Mutating a nanobody against a MoeA C-terminal domain-containing protein

The starting design is a 117-residue nanobody (VHH) modelled against a MoeA C-terminal domain-containing protein from Pseudomonadota.

Target sequence: MSFEVSVGFEWPKAGSRREYLRSRIEAGRAVLYPNQSSGVMLGASWADGLVEIFEGSTLQMGDTARFIPFSELF

Starting nanobody: QVQLQESGGGLVQAGGSLRLSCAASGSIGYFYLVGWYRQAPGKQRELVAVILDGDTDYADSVKGRFTISRDNAKNTVYLQMDSLRPEDTAVYYCNAIDLASRNTRYWGQGTQVTVSS

The predicted pose of the binder on its target:
């Protein structure tokens, strides 16, 4: 199950591909992990997951994006 | 239709190495998330390695011995298995998840790995 969530970050430069970035839910918002190559996925908590960012799009703080919990993937 | 095909399995002595390949075909985009699972007879299937874009993680039982990698030009994911042990004997499956299509899962048919003592 995935769901819409407010983002707690900005994505100011649109990319050419869809991105799935490591994030966690904090205070009702998805916040990005600063290190997207941490290697910690198989012990992740229920709050951890991926935020989907569409190719060609930008995000401002508080915009809505799809969040995919790791519990739905592993 | 997406199809995954594993290859590279076989019989190897303990301490040996094998490299498994998972080639994707069909009308497919880039699979952001690919995993290797294994299932030994009479046991539950377990996830042993995962690659998310370029970020990797491993089950404790294989960490330091197995390496997952990908070659995007060939649309292929690999599992390098070193220092193999008899307890690594299993059918190995690759699994790709299409995150854009409600996390649709695709499985290969599996490749047998047998490690003799």
């Amino acid at each position: 199950m995935s769901f819409e969530v407010s983002v707690g970050f900005e994505w100011p430069k649109a990319g050419s591909r869809r991105e799935y970035l490591r994030s966690r839910i904090e205070a009702g918002r998805a916040v990005l992990y600063p290190n997207q190559s941490s290697g910690v996925m198989l012990g992740a908590s229920w709050a951890d997951g991926l935020v989907e960012i569409f190719e060609g799009s930008t995000l401002q703080m508080g915009d809505t994006a799809r969040f995919i919990p790791f519990s739905e993937l592993f | 239709q997406v199809q995954l095909q594993e290859s590279g399995g076989g019989l190897v002595q303990a301490g040996g190495s094998l490299r498994l390949s998972c080639a994707a075909s069909g009308s497919i985009g880039y699979f952001y998330l690919v995993g290797w699972y294994r299932q030994a007879p009479g046991k539950q299937r377990e996830l042993v390695a995962v690659i998310l874009d370029g970020d990797t993680d491993y089950a404790d039982s294989v960490k330091g011995r197995f390496t997952i990698s990908r070659d995007n030009a060939k649309n292929t994911v690999y599992l390098q298995m070193d220092s193999l042990r008899p307890e690594d004997t299993a059918v190995y499956y690759c699994n790709a998840i299409d995150l854009a299509s409600r996390n649709t899962r695709y499985w290969g048919q599996g490749t047998q790995v047998t490690v003799s003592s």

Numbering runs sequentially along each chain, with no antibody scheme. The nanobody's Leu33, Leu47, Val50, Ile97 and Leu99 cover a hydrophobic surface formed by target Tyr20, Met41, Leu42, Ile68, Leu73 and Phe74. In CDR2, Asp53 makes a salt bridge with target Arg17, and Asp57 hydrogen-bonds to the backbone of target Met41 and Leu42.

All structures and binding effects here are computed, and only experiments could confirm them. Each mutant is built on the best design so far, the template, and compared with it. Mutations are always in the nanobody.

1. Arg105 to His. This CDR3 arginine hydrogen-bonds to the backbone of target Leu73. Computed against the template, the mutation is positive for binding, so it is carried forward. His105 only brushes target Glu72 and Leu73, but CDR1 rearranges: Tyr30 settles against target Arg17 and Arg18 and hydrogen-bonds to the Arg18 backbone, while Tyr32 loses contacts with target Glu19 and Tyr20. The gain may come from that shift, since the local contacts don't explain it.

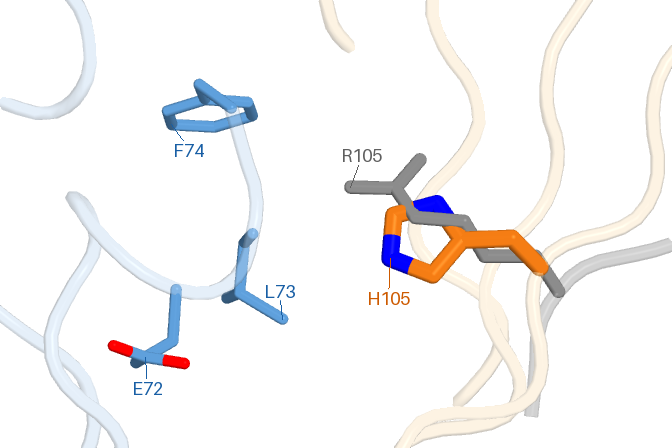
Arg105 to His near target Glu72, Leu73 and Phe74, with the old side chain gray, the new one orange and target residues blue. In every panel, a dashed line is a polar contact in that particular model; only those that persist from model to model count as bonds in the text.

2. Phe31 to Tyr. The CDR1 phenylalanine rests against target Tyr20. The prediction shows no real change from the template, which stays. Tyrosine keeps the same contact, and its hydroxyl appears to add nothing.

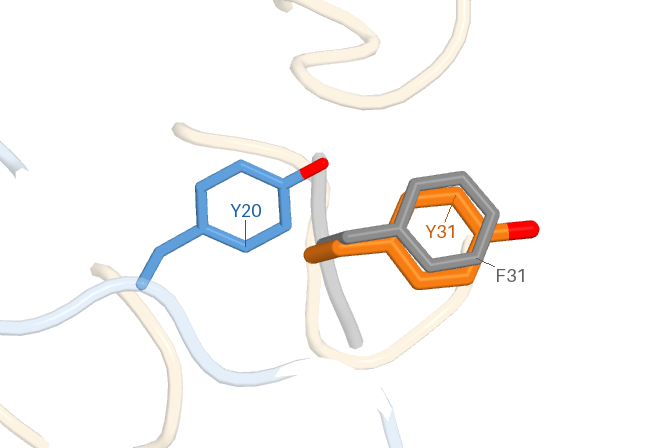
Phe31 to Tyr beside target Tyr20.

3. Leu33 to Tyr. This CDR1 leucine lies against Leu73 and Phe74 at the target's C-terminus. For the binder carrying it, predicted association is disfavored relative to the template, and the mutation is dropped. Tyrosine reaches the same residues, but Tyr30 lets go of target Arg17 and Arg18, and Tyr32 engages them and target Tyr20 instead. The larger, more polar ring probably fits this hydrophobic spot only by moving the loop.

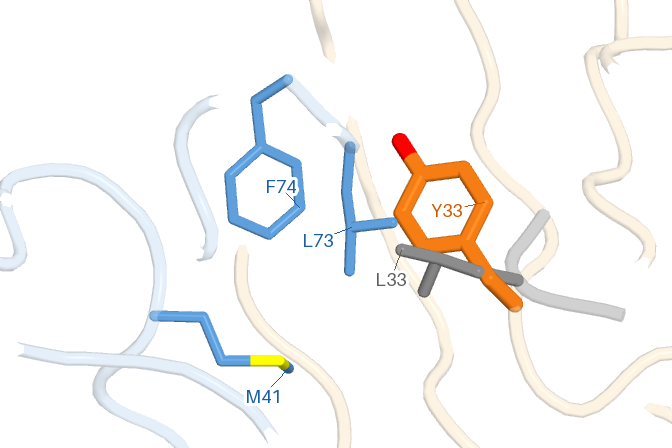
Leu33 to Tyr with target Met41, Leu73 and Phe74.

4. Ala59 to Met. The alanine, in CDR2, just grazes target Leu42. Once the mutation is made, the binder is expected to grip about as tightly as the template, so alanine stays. Methionine gets no better hold on that leucine, suggesting that extra length is wasted at this edge.

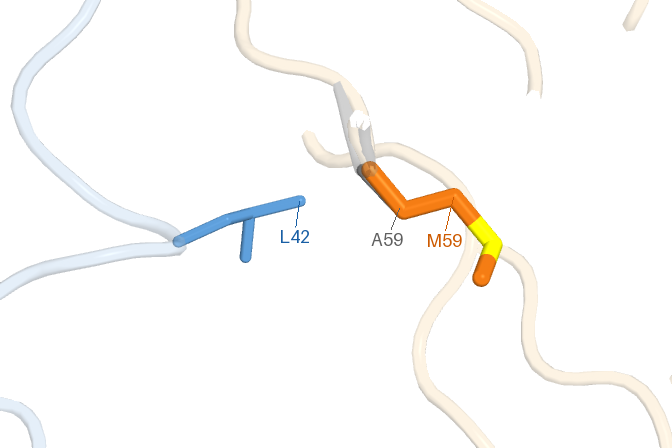
Ala59 to Met near target Leu42.

5. Phe31 to Thr. The ring being replaced sits against target Tyr20. The binder is now predicted to bind more readily, and this mutant becomes the template. Threonine still contacts Tyr20, while Leu52 and Leu99 lose their packing against target Leu50. No new contact explains the gain. Given that tyrosine made no difference, a smaller side chain may simply sit more comfortably here than a ring.

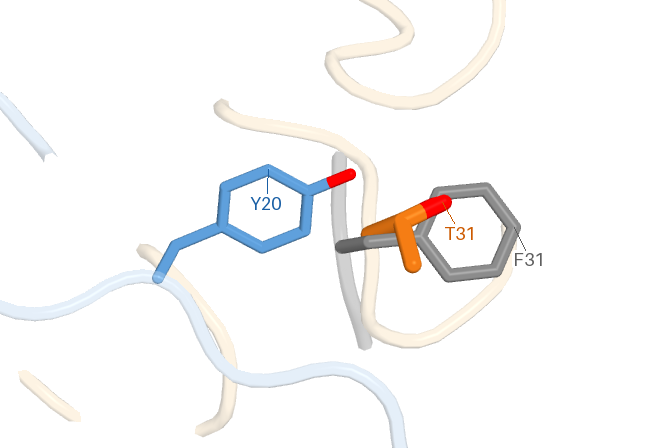
Phe31 to Thr beside target Tyr20.

6. Tyr32 to Phe. In the current template, this CDR1 tyrosine has no lasting contact with the target. The mutation leaves the modelled complex about as stable as before and is not kept. Phenylalanine makes no lasting contact either, so the hydroxyl seems dispensable in this arrangement of the loop.

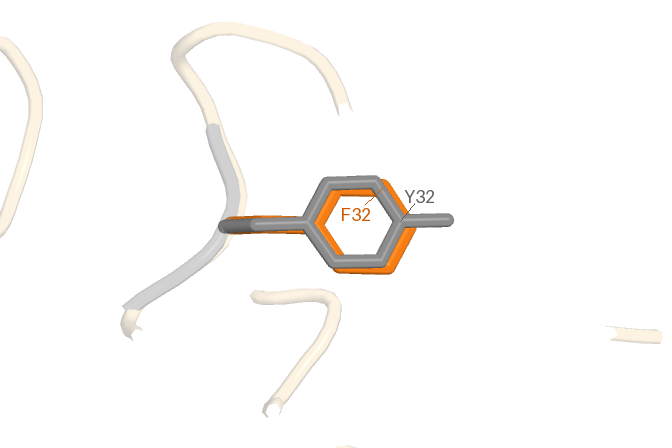
Tyr32 to Phe, with no target residue near enough to draw.

7. Asp98 to Asn. This CDR3 aspartate does not consistently touch the target. The computed effect on binding is flat, and the template stands. Asparagine also stays clear of the target. Asn103 loses its hydrogen bond to target Arg66, which suggests that this bond contributes little.

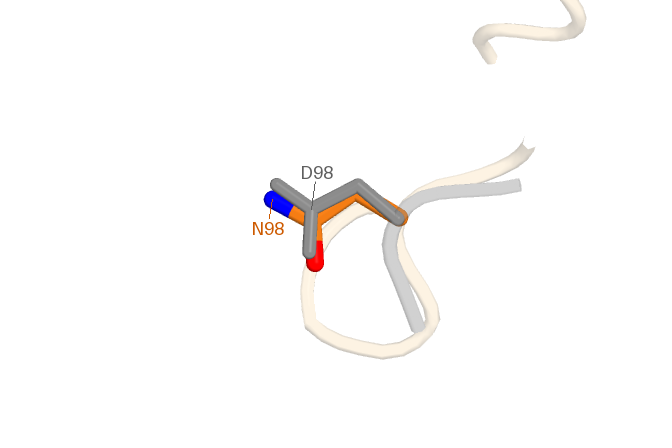
Asp98 to Asn, with no target residue within drawing range.

8. Thr56 to Asp. The CDR2 threonine uses its backbone to hydrogen-bond with target Ser38 and the backbone of target Gly39. Predicted binding is essentially unchanged, so threonine remains. Aspartate holds no steady contact, implying that those bonds are either weak or compensated in a way the contacts don't show.

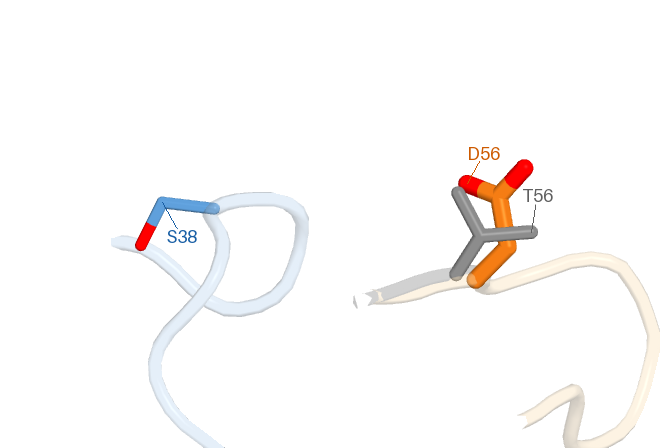
Thr56 to Asp near target Ser38.

9. Asp57 to Asn. The aspartate lies along target Gly39, Met41 and Leu42 and hydrogen-bonds to the backbone of the last two. With asparagine, modelled association is on par with the template, which is retained. The amide keeps the Gly39 contact and bonds to the backbone of target Val40 instead. A polar group that can engage this loop seems sufficient, even without a charge.

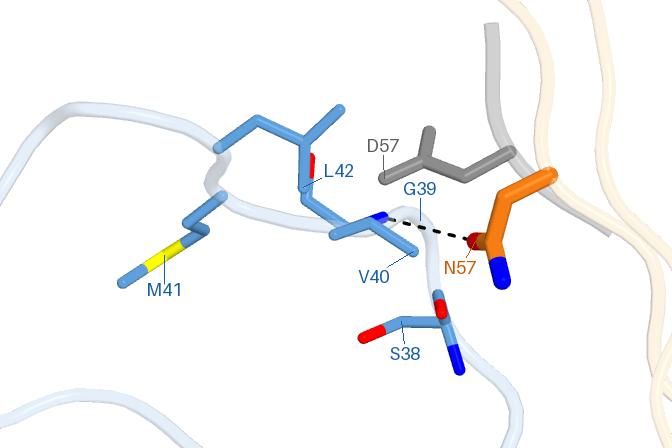
Asp57 to Asn along the target loop from Ser38 to Leu42.

10. Leu99 to Trp. This CDR3 leucine nestles among target Tyr20, Ile68 and Leu73, with its backbone hydrogen-bonded to target Arg66. The mutant is expected to grip far more loosely than the template and is discarded. It yields no reliable bound structure, so its contacts can't be read. The likely explanation is that an indole is too large for the space leucine fills.

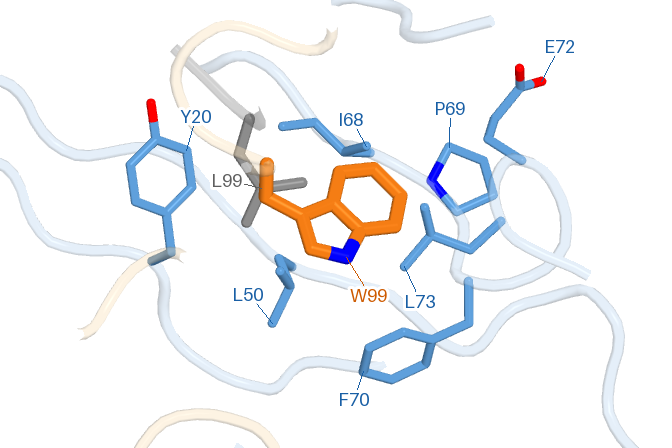
Leu99 to Trp among target residues including Tyr20, Leu50, Ile68 and Leu73.

11. Arg102 to Lys. The CDR3 arginine makes only glancing contact with target Arg66. The binder is predicted to bind as before, and the template is unchanged. Lysine keeps the positive charge and has no persistent target contact, so the choice between them seems unimportant.

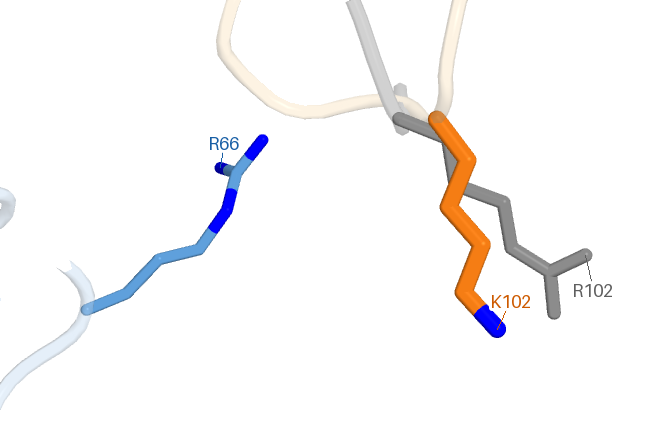
Arg102 to Lys near target Arg66.

12. Leu99 to Phe. The leucine again starts among target Tyr20, Ile68 and Leu73, with its backbone bonded to target Arg66. The mutation strongly destabilizes the modelled complex, so leucine stays. Phenylalanine keeps those contacts and also reaches target Leu50, but Ala100 loses its backbone hydrogen bond to target Tyr20. The ring probably nudges CDR3 out of place, consistent with the size limit suggested by tryptophan.

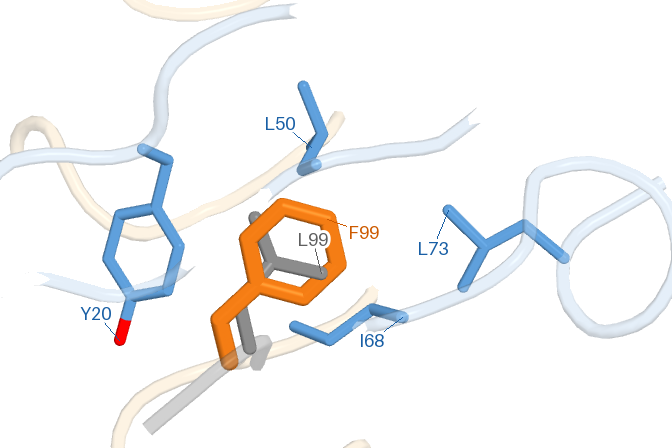
Leu99 to Phe with target Tyr20, Leu50, Ile68 and Leu73.

13. Asp55 to Leu. This CDR2 aspartate now only skims target Arg22, Gln36, Ser38 and Met41. Computed binding comes out level with the template, and the mutation is not adopted. Leucine leans against target Ser37, a small polar residue that presumably offers little hydrophobic surface to bury.

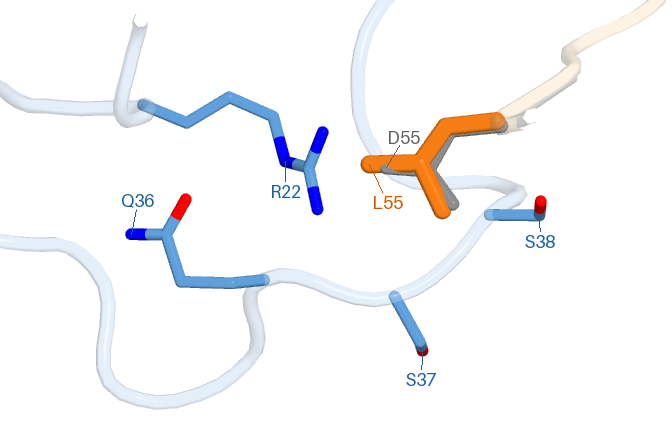
Asp55 to Leu near target Arg22, Gln36, Ser37 and Ser38.

14. Asn103 to Leu. The CDR3 asparagine hydrogen-bonds to target Arg66. The prediction is an improvement on the template, and this mutant takes over. Leucine packs against target Ile68, and the backbone of Ser101 picks up a hydrogen bond to target Arg66. The likely benefit is that more hydrophobic surface is covered while the arginine still has a partner.

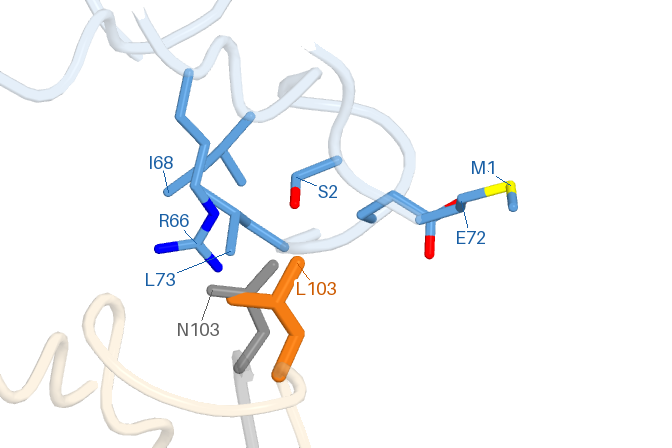
Asn103 to Leu among target residues including Arg66, Ile68, Glu72 and Leu73.

15. Asp57 to Glu. Here the aspartate contacts target Gly39, Met41 and Leu42 and hydrogen-bonds to the target backbone from Val40 to Leu42. For the glutamate version, predicted association matches the template, so aspartate is kept. Glutamate preserves all of this and adds a salt bridge to target Arg22, while Val50 loses its packing against target Met41. The two changes may cancel, or the salt bridge may be worth little in water.

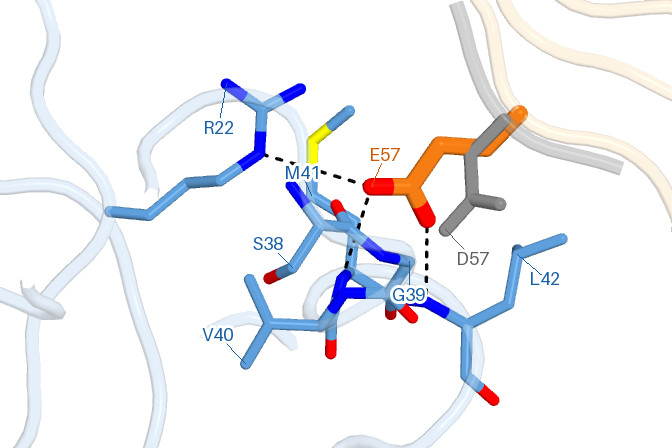
Glu replacing Asp57 beside target Arg22 and the loop from Ser38 to Leu42.

16. Leu52 to Trp. This CDR2 leucine lightly touches target Tyr20 and Leu50. With tryptophan in place, the expected grip is looser than the template's, and the mutation is set aside. The indole contacts target Met41 and Leu50, and Leu99 also reaches that leucine. However, Leu33 comes off target Leu73, and Asp53 ends up near the like-charged target Glu19. The added bulk seems to shift the binder at a net cost.

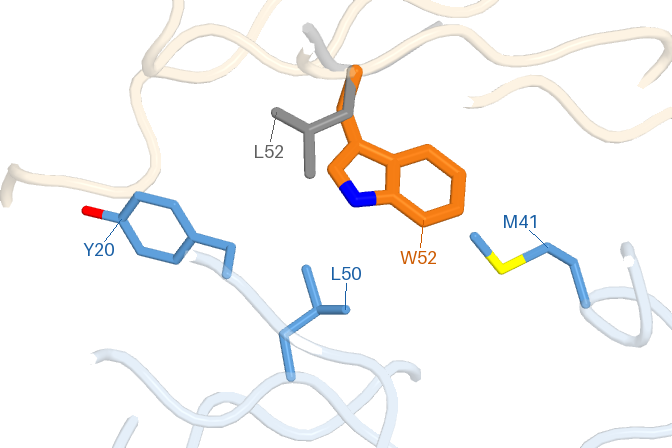
Leu52 to Trp with target Tyr20, Met41 and Leu50.

17. Asp55 to Asn. The aspartate sits loosely by target Arg22, Gln36, Ser37 and Met41. The mutant is predicted to bind as readily as the template, which stays in place. Asparagine makes similarly faint contacts, and Val50 gains packing against target Leu42 with no evident benefit. As with leucine, removing the charge appears harmless.

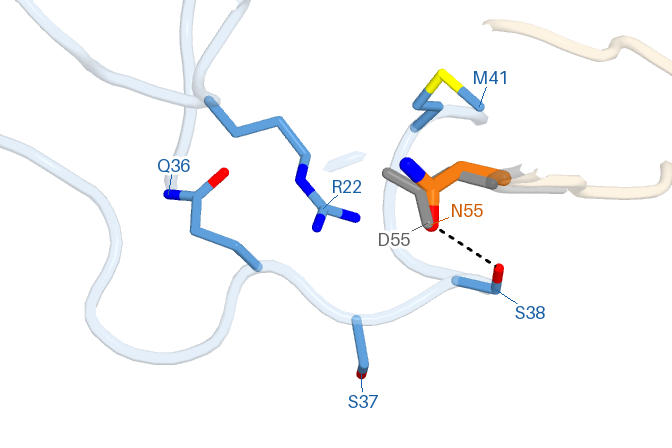
Asp55 to Asn near target Arg22, Gln36, Ser37, Ser38 and Met41.

18. Asp55 to His. The starting point is the same light contact with target Arg22, Gln36, Ser37 and Met41. The computed stability of the complex hardly moves, and aspartate remains. Histidine brushes those residues and target Ser38. Such tolerance of different side chains suggests a rim position that bears little load.

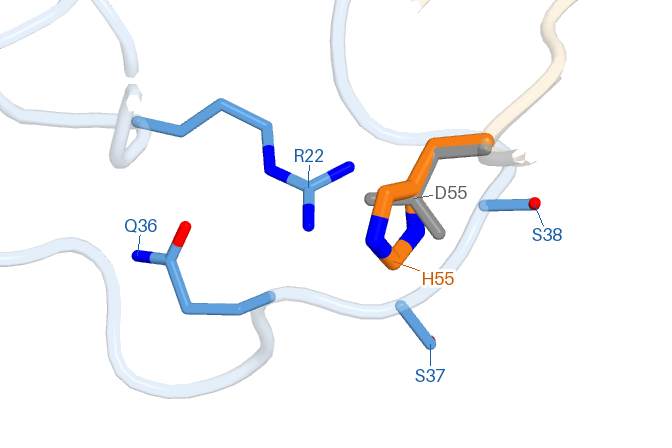
Asp55 to His near target Arg22, Gln36, Ser37 and Ser38.

19. Leu99 to Phe, now in the template containing Leu103. Leu99 still contacts target Tyr20, Ile68 and Leu73 and bonds through its backbone to target Arg66. The computed effect is strongly negative for binding, and the mutation is dropped. Again the ring adds target Leu50 while Ala100 loses its backbone bond to target Tyr20, so the neighboring leucine apparently does nothing to relieve the crowding.

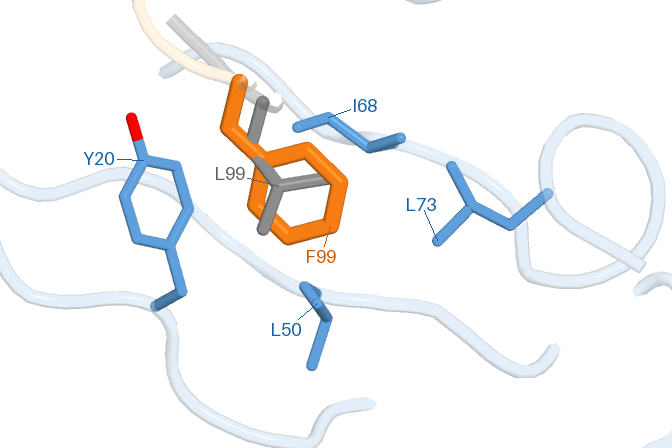
Leu99 to Phe surrounded by target Tyr20, Leu50, Ile68 and Leu73.

The best design overall is mutant 14, which combines Arg105 to His, Phe31 to Thr and Asn103 to Leu. It is predicted to bind far better than the starting design, and its interface is modelled with confidence.

Final nanobody: QVQLQESGGGLVQAGGSLRLSCAASGSIGYTYLVGWYRQAPGKQRELVAVILDGDTDYADSVKGRFTISRDNAKNTVYLQMDSLRPEDTAVYYCNAIDLASRLTHYWGQGTQVTVSS

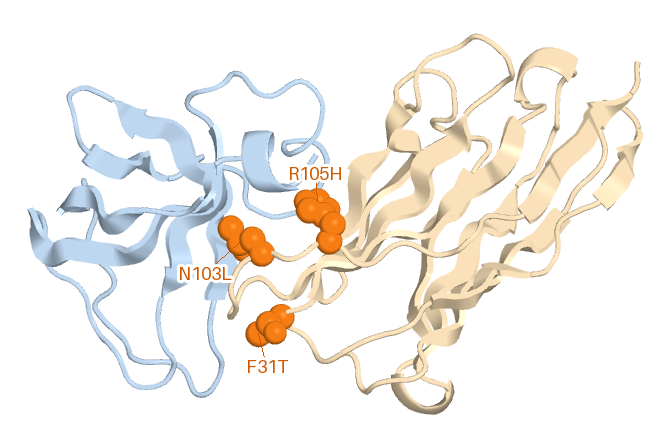
The whole final complex, with the target pale blue, the binder pale orange and side chains that differ from the start as orange spheres.

For this target, the predictions favor covering its hydrophobic surface with medium-sized aliphatic side chains. Leu99 is the most sensitive position tested, fitting among target Tyr20, Ile68 and Leu73. Leu103 extends the cover over target Ile68, while Leu33, Leu47, Val50 and Ile97 together cover target Met41, Leu42, Leu73 and Phe74. Beside target Tyr20, a small threonine at 31 is favored over a ring. At 105, histidine is preferred to arginine, and in the final model it rests against target Leu73 and hydrogen-bonds to the backbone of target Glu72.

Polar contacts frame this core. The CDR3 backbone from Leu99 to Ser101 bonds to target Arg66 and Tyr20, Tyr30 and Asp53 engage the target's Arg17 and Arg18 loop, and Tyr37 bonds to the backbone of target Leu73. Position 57 accepts Asp, Asn or Glu, each able to hydrogen-bond to the target backbone between Val40 and Leu42. The mutations tried at 32, 55, 56, 59, 98 and 102 make little predicted difference.

What the predictions disfavor is aromatic bulk in place of leucine at 33, 52 and especially 99, where even a ring that adds contacts seems to cost more by displacing its neighbors.